# Shaping a minibinder for a CopG family regulator

The starting design is a 63-residue minibinder with a short strand and three helices, set against a CopG family transcriptional regulator from Methylophilaceae.

Target sequence: MATTSLKLPDSLKDRVSNLVSNTDKTAHAFMLEAIAEKAAREEQERAFMARAEASLQHYRETGISYAAEDVHAYVRAKLNGQPLPDLIPVKDKK

Starting design: SKEYISGFMFDVAKPLLEELPKGKEAVIKRADKVAKLFEDDPELKESFKDFSDEFKKILEESQ

Structure prediction before any mutation:
Amino acid sequence: MATTSLKLPDSLKDRVSNLVSNTDKTAHAFMLEAIAEKAAREEQERAFMARAEASLQHYRETGISYAAEDVHAYVRAKLNGQPLPDLIPVKDKK
Amino acid sequence: SKEYISGFMFDVAKPLLEELPKGKEAVIKRADKVAKLFEDDPELKESFKDFSDEFKKILEESQ
């Protein structure tokens, strides 16, 4: 296990102390959970952006697209909890 | 005649919709980061603007 030191502003330190007061959780555990959660979200964000970059390159190579009306219907179905329609790809559309 | 949305935009839209339980602001922030990937590409910029505008309207309707 590696040791890393972090100096907290007094106000942040007090906020953490108050949040863990009268709980089973130490300030150390609270901070580890917060760091782990932030790291996981950052990893998810980077994975999403990496997929977006790969998809853009793939699109520039293949020209696969979908009719905007069909994509909008897909989005509405998703938001309304309805069965998602299958989209029909078309090649070399602008 | 219909507008077209790139497979890239759709690939972005699907996981953005899965993020909605975390809040609309988080979804919009992530979409803005994606827009930076093609800010040098006027055709994709315009397509993304149209997509983003329609996406925002749908989100408002779901309130």

The binder's strand pairs with the target's strand around Tyr66. On one side, the binder's first two helices cover a helical stretch of the target from Glu45 to Arg60. On the other, its first and third helices meet the target helix bearing Val71, Val75 and Leu79.

All structures and binding outcomes here are computational estimates, not experimental measurements. Each mutant is compared with the baseline, the best design so far, and its mutation is carried forward only if it outperforms that design in silico.

## The binder's strand and first helix

What does K14R do at binder Lys14, which lies against target Tyr74 from the first helix?

Result: Predicted affinity is about the same. Arginine also rests on Tyr74, suggesting that either long, positively charged side chain can cover this ring.

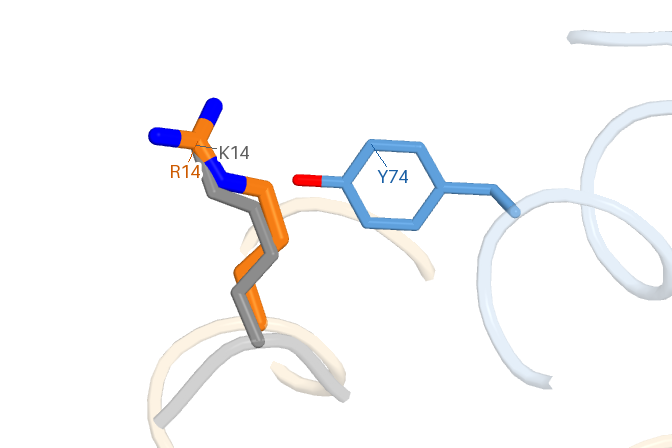
K14R beside target Tyr74, with the old side chain in gray, the new one in orange and the target in blue. Each close-up shows one of several predicted models, with close polar atoms joined by dashes; the discussion ignores those that don't recur across predictions.

In the strand, binder Ile5 touches target Ala68 and Val71 and shares a backbone hydrogen bond with Tyr66. How does I5T fare?

Result: The predicted effect is neutral. Threonine gives up the nonpolar contacts but forms hydrogen bonds with target Ser65, Tyr66 and Ala68, which may compensate.

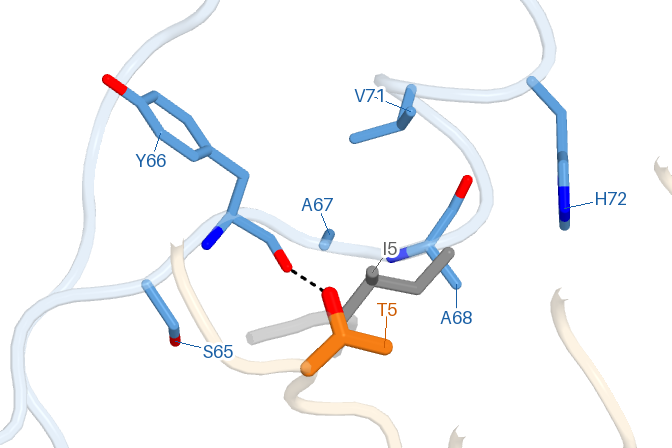
I5T with target Ser65, Tyr66, Ala68 and Val71.

Binder Gly7 begins the first helix and makes a backbone hydrogen bond with target Ile64. What happens when G7H gives it a side chain?

Result: The mutant matches the baseline in silico. Histidine keeps the bond and touches target His58, Tyr59, Ile64 and Tyr66, while binder Lys14 leaves target Tyr74. There seems to be room for a ring, but no net reward.

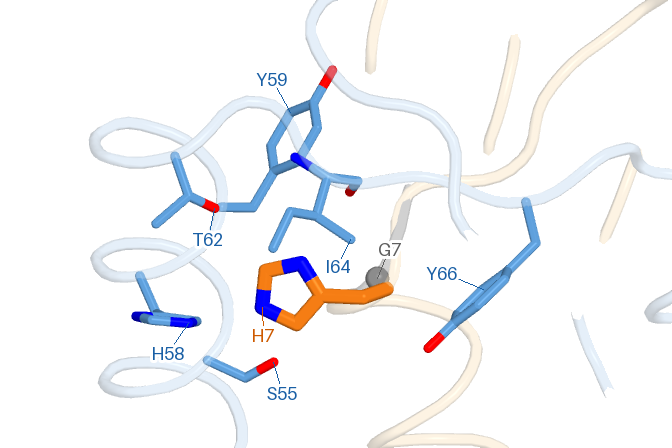
G7H among target His58, Tyr59, Ile64 and Tyr66.

What comes of V12Y, given that binder Val12 in the first helix only grazes target Phe48 and Ala52?

Result: Predicted binding hardly moves. Tyrosine reaches Phe48, but losses elsewhere, including binder Asp11's packing against target Ser55, may cancel the gain.

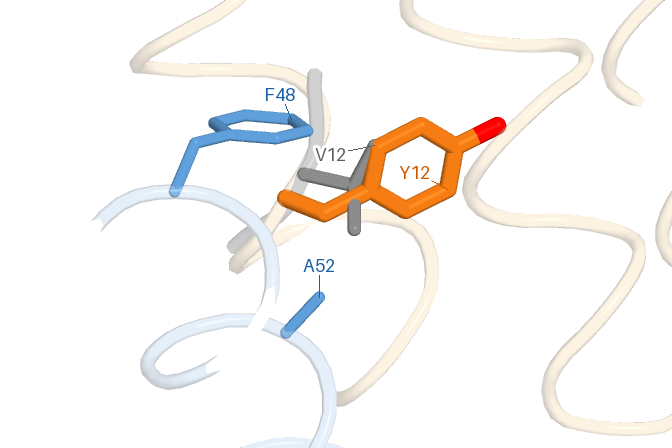
V12Y near target Phe48 and Ala52.

Back in the strand, how does I5Y compare with the isoleucine that touches target Ala68 and Val71?

Result: The mutant is predicted to bind more tightly, and I5Y joins the baseline. Tyrosine retains those contacts and the backbone pairing, and also lies against target His72 and hydrogen-bonds to it. Unlike threonine, it adds a polar interaction without surrendering nonpolar contact, which probably explains the difference.

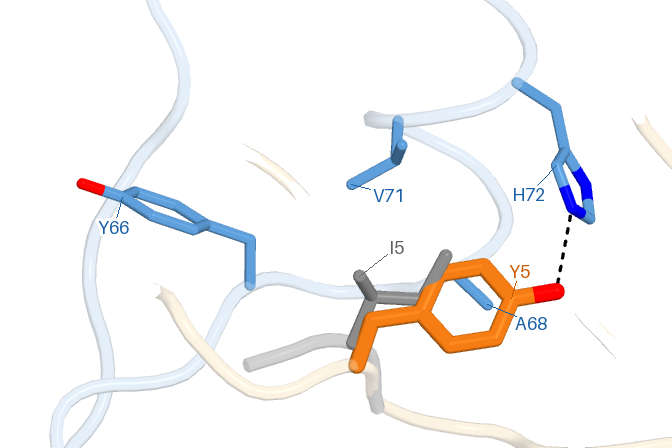
I5Y with target Tyr66, Ala68, Val71 and His72.

Binder Leu17, in the first helix, nestles against target Val75, Lys78 and Leu79. What follows when L17D puts a charge there?

Result: Predicted affinity holds steady. Aspartate loses Val75 and Leu79 but forms a salt bridge with Lys78, while binder Leu16 comes against target Lys78 and Leu79. The charge pair and the neighboring leucine may together replace what is lost.

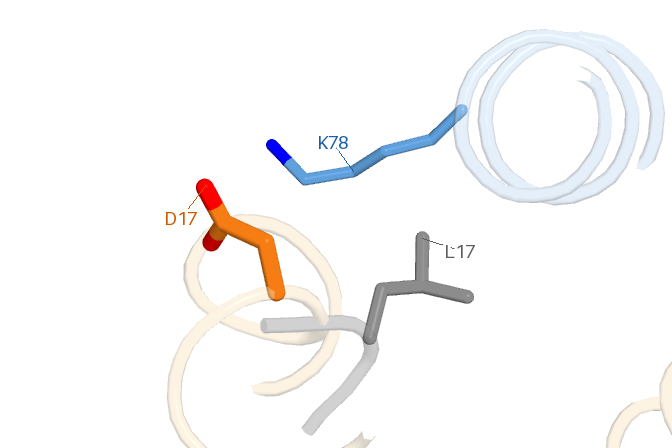
L17D beside target Lys78, with the old binder superimposed on the new pose.

From the same helix, binder Phe8 spans target Ala52, Ser55, Leu56 and Tyr59. What is the effect of F8I?

Result: This mutation is predicted to diminish binding. Isoleucine reaches only Ser55 and Leu56. Hydrophobicity alone appears insufficient where a broad ring can bridge successive turns of the target helix.

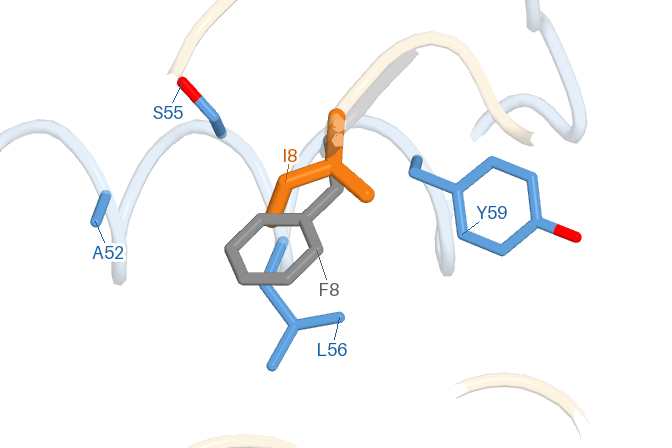
F8I against target Ala52, Ser55, Leu56 and Tyr59.

## Around target Tyr59, Arg60 and Leu79

In the baseline, binder Leu44 of the third helix only brushes target Leu56, Tyr59 and Arg60. How does L44Y perform?

Result: It underperforms in silico. Tyrosine settles against Leu56 and Tyr59, but binder Phe8 loses target Tyr59 and binder Leu37 loses target Ala52. The larger ring may disturb neighbors that are already well placed.

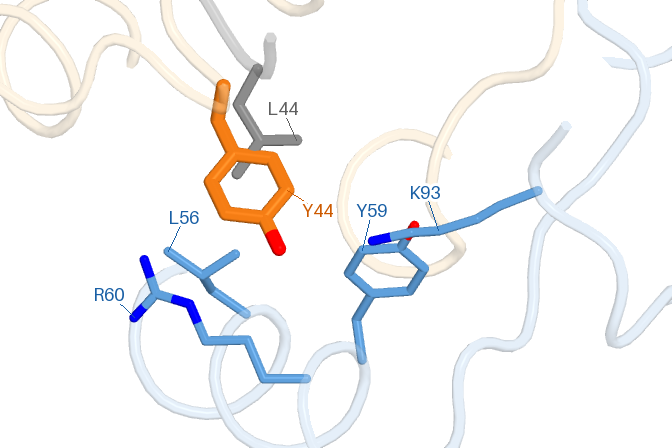
L44Y with target Leu56, Tyr59, Arg60 and Lys93.

What does S6K change in the strand, where binder Ser6 touches target Tyr59?

Result: Predicted binding is essentially unchanged. Lysine keeps that contact, hydrogen-bonds to Tyr59 and forms a salt bridge with target Asp92. The cost of ordering a flexible side chain and stripping away its water may offset these bonds.

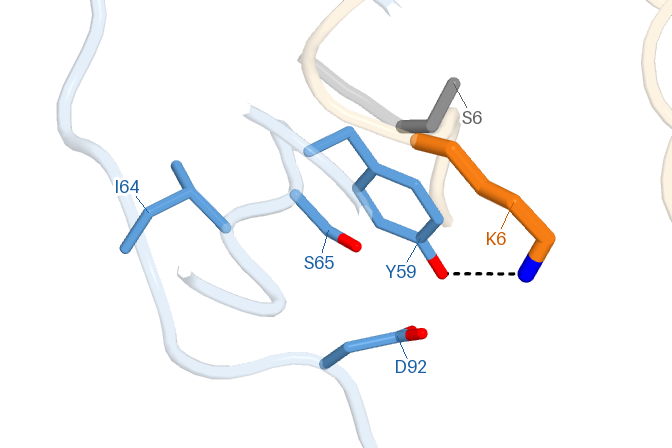
S6K near target Tyr59, Ile64, Ser65 and Asp92.

Binder Asp41, in the loop after the second helix, forms a salt bridge with target Arg60. What happens with D41N?

Result: Predicted affinity falls. Asparagine has nearly the same shape but makes no lasting target contact, which points to the negative charge as the useful feature.

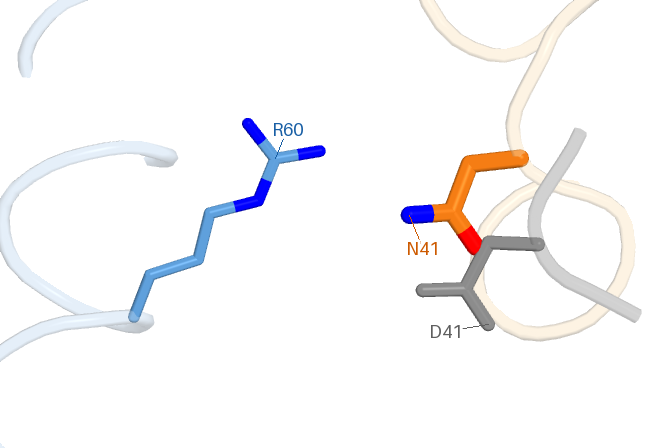
D41N beside target Arg60.

Near the chain's end, binder Ser62 sits at the fringe of target Leu79 and Asn80. Where does S62W leave the design?

Result: It stays level with the baseline in silico. Tryptophan leans on Leu79 and hydrogen-bonds to its backbone, but contacts from a possibly mobile tail may count for little.

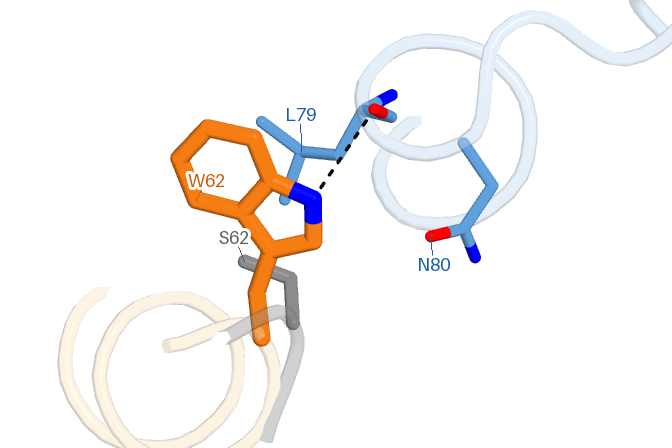
S62W with target Leu79 and Asn80.

## The binder's second helix and adjoining loop

Binder Phe38 makes only glancing contact with target Leu56 and Arg60. How does F38V turn out?

Result: It outperforms in silico, making I5Y/F38V the baseline. Valine has no persistent target contact in this mutant, so direct contacts do not explain the gain. Binder Leu37 shifts from target Met49 to Leu56, hinting that removing the ring lets the helix settle differently.

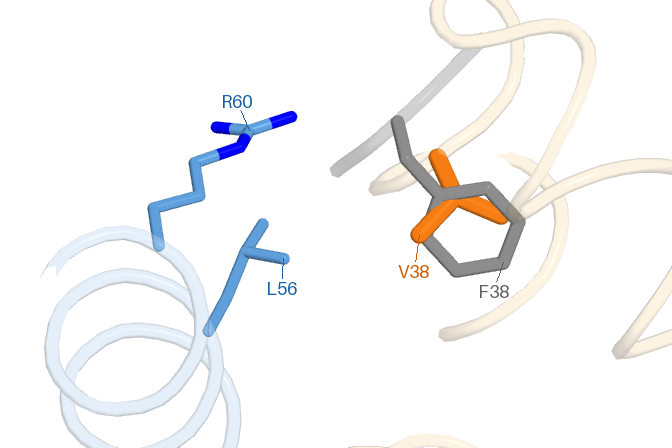
F38V near target Leu56 and Arg60.

Binder Leu37 now rests on target Ala52, Glu53 and Leu56. What does L37A do?

Result: Predicted affinity falls sharply. Alanine loses those contacts and only skims target Met49. A methyl group is probably too short to fill the space between the binder and target helices.

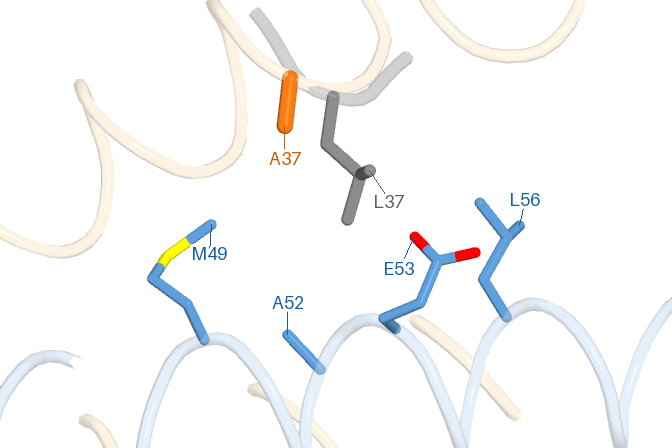
L37A facing target Met49, Ala52, Glu53 and Leu56.

What if D41I replaces binder Asp41, the salt-bridge partner of target Arg60, with a nonpolar residue?

Result: The mutant is predicted to bind more weakly. Isoleucine touches target Leu56, but the salt bridge is gone. As with asparagine, loss of the charge is the likely cause.

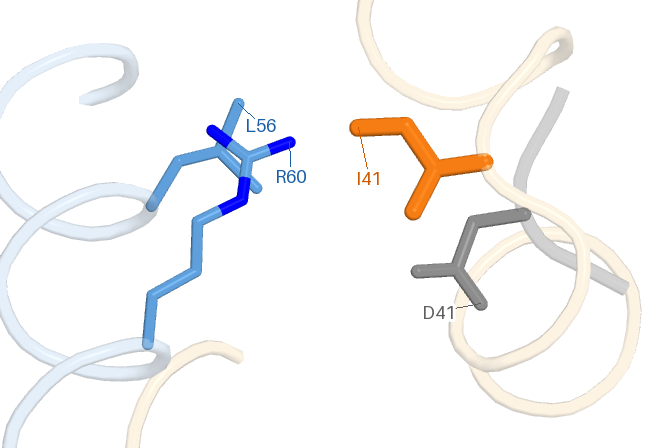
D41I with target Leu56 and Arg60.

## Across the binder's three helices

In the third helix, binder Glu54 lies against target His72. How does E54I compare?

Result: The predicted effect is negligible. Isoleucine also touches His72, so this contact does not seem to require a charge.

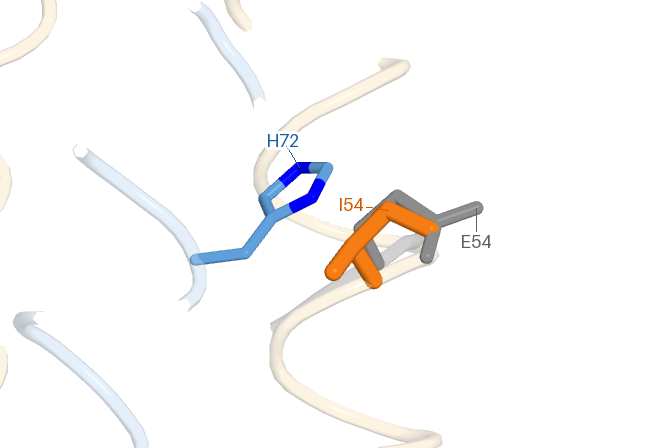
E54I beside target His72.

Binder Pro15 sits within the first helix and touches target Phe48. What follows from P15M?

Result: The mutation is predicted to boost binding, and the baseline becomes I5Y/P15M/F38V. Methionine keeps Phe48 and extends to target Arg51 and Ala52. Binder Leu16 and Glu19 also meet Phe48, and binder Glu18 forms a salt bridge with Arg51. Both the longer side chain and the removal of a proline, which interrupts helical hydrogen bonding, may contribute.

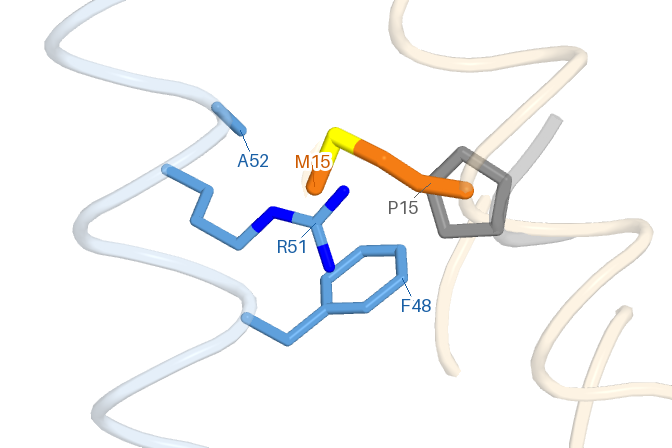
P15M against target Phe48, Arg51 and Ala52.

What does R30F do in the second helix, where binder Arg30 lies along target Glu45 and Phe48?

Result: Predicted affinity is much as before. Phenylalanine touches the same residues, suggesting that covering this surface matters more than carrying a positive charge.

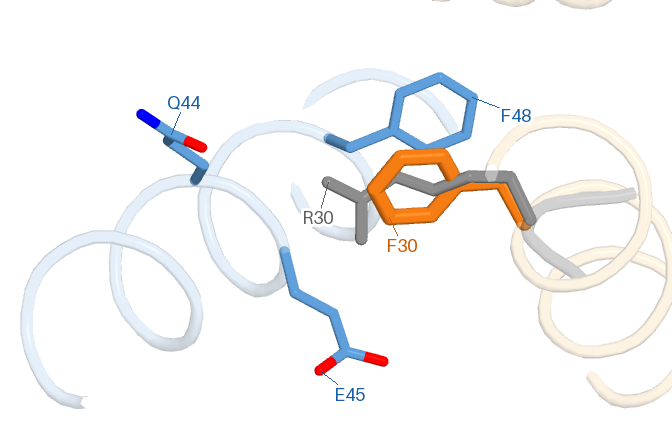
R30F with target Gln44, Glu45 and Phe48.

In this baseline, binder Leu37 contacts target Met49, Ala52 and Glu53. How does L37I fare?

Result: The two designs are comparable in silico. Isoleucine holds Ala52 and Glu53, while binder Arg30 picks up Met49. Unlike alanine, it apparently has enough bulk for the site.

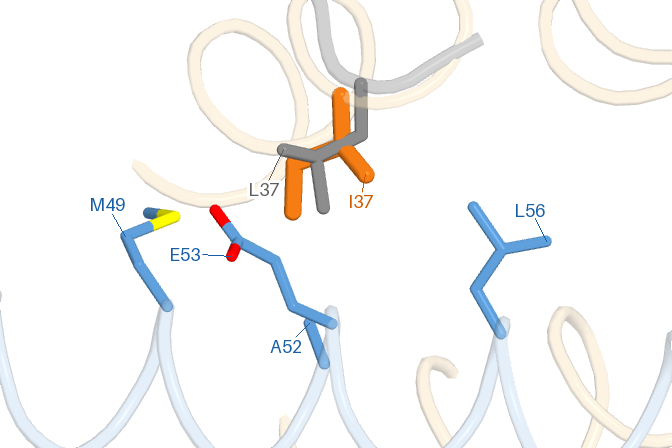
L37I facing target Met49, Ala52, Glu53 and Leu56.

Binder Glu46, in the third helix, has no stable contact with the target. What happens when E46K reverses its charge?

Result: No clear change in binding is predicted. Lysine also stays off the target, which probably explains the tolerance.

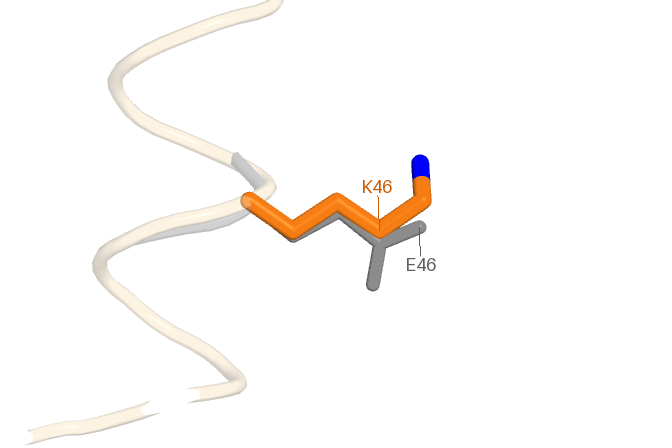
E46K, with no target residue near enough to be shown.

## The interface as a whole

The best design is I5Y/P15M/F38V, which far outperforms the start in silico and has a confidently predicted interface.

Final design: SKEYYSGFMFDVAKMLLEELPKGKEAVIKRADKVAKLVEDDPELKESFKDFSDEFKKILEESQ

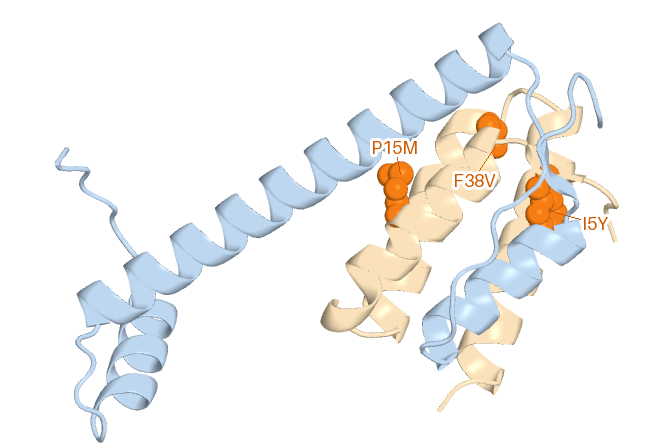
The final complex, with the target in pale blue, the binder in pale orange and side chains that differ from the start as orange spheres.

The predictions favor a binder that pairs with the target's strand and fits nonpolar side chains against the flanking helices. At binder position 5, they favor a tyrosine that reaches target His72 while still covering Ala68 and Val71. Along the target helix from Phe48 to Arg60, they favor methionine over proline at binder position 15, an aromatic ring at 8, leucine or isoleucine at 37, and a negative charge at 41 opposite target Arg60.

The changes to avoid, by the same predictions, are cutting binder position 37 down to alanine, trading the ring at 8 for isoleucine and neutralizing 41. Bulk also needs care near target Leu56, where valine is favored over phenylalanine at binder position 38, and leucine over tyrosine at 44. Extra contacts at binder positions 6, 7, 12 and 62 leave predicted affinity about the same, so a new contact is best judged together with what it may cost.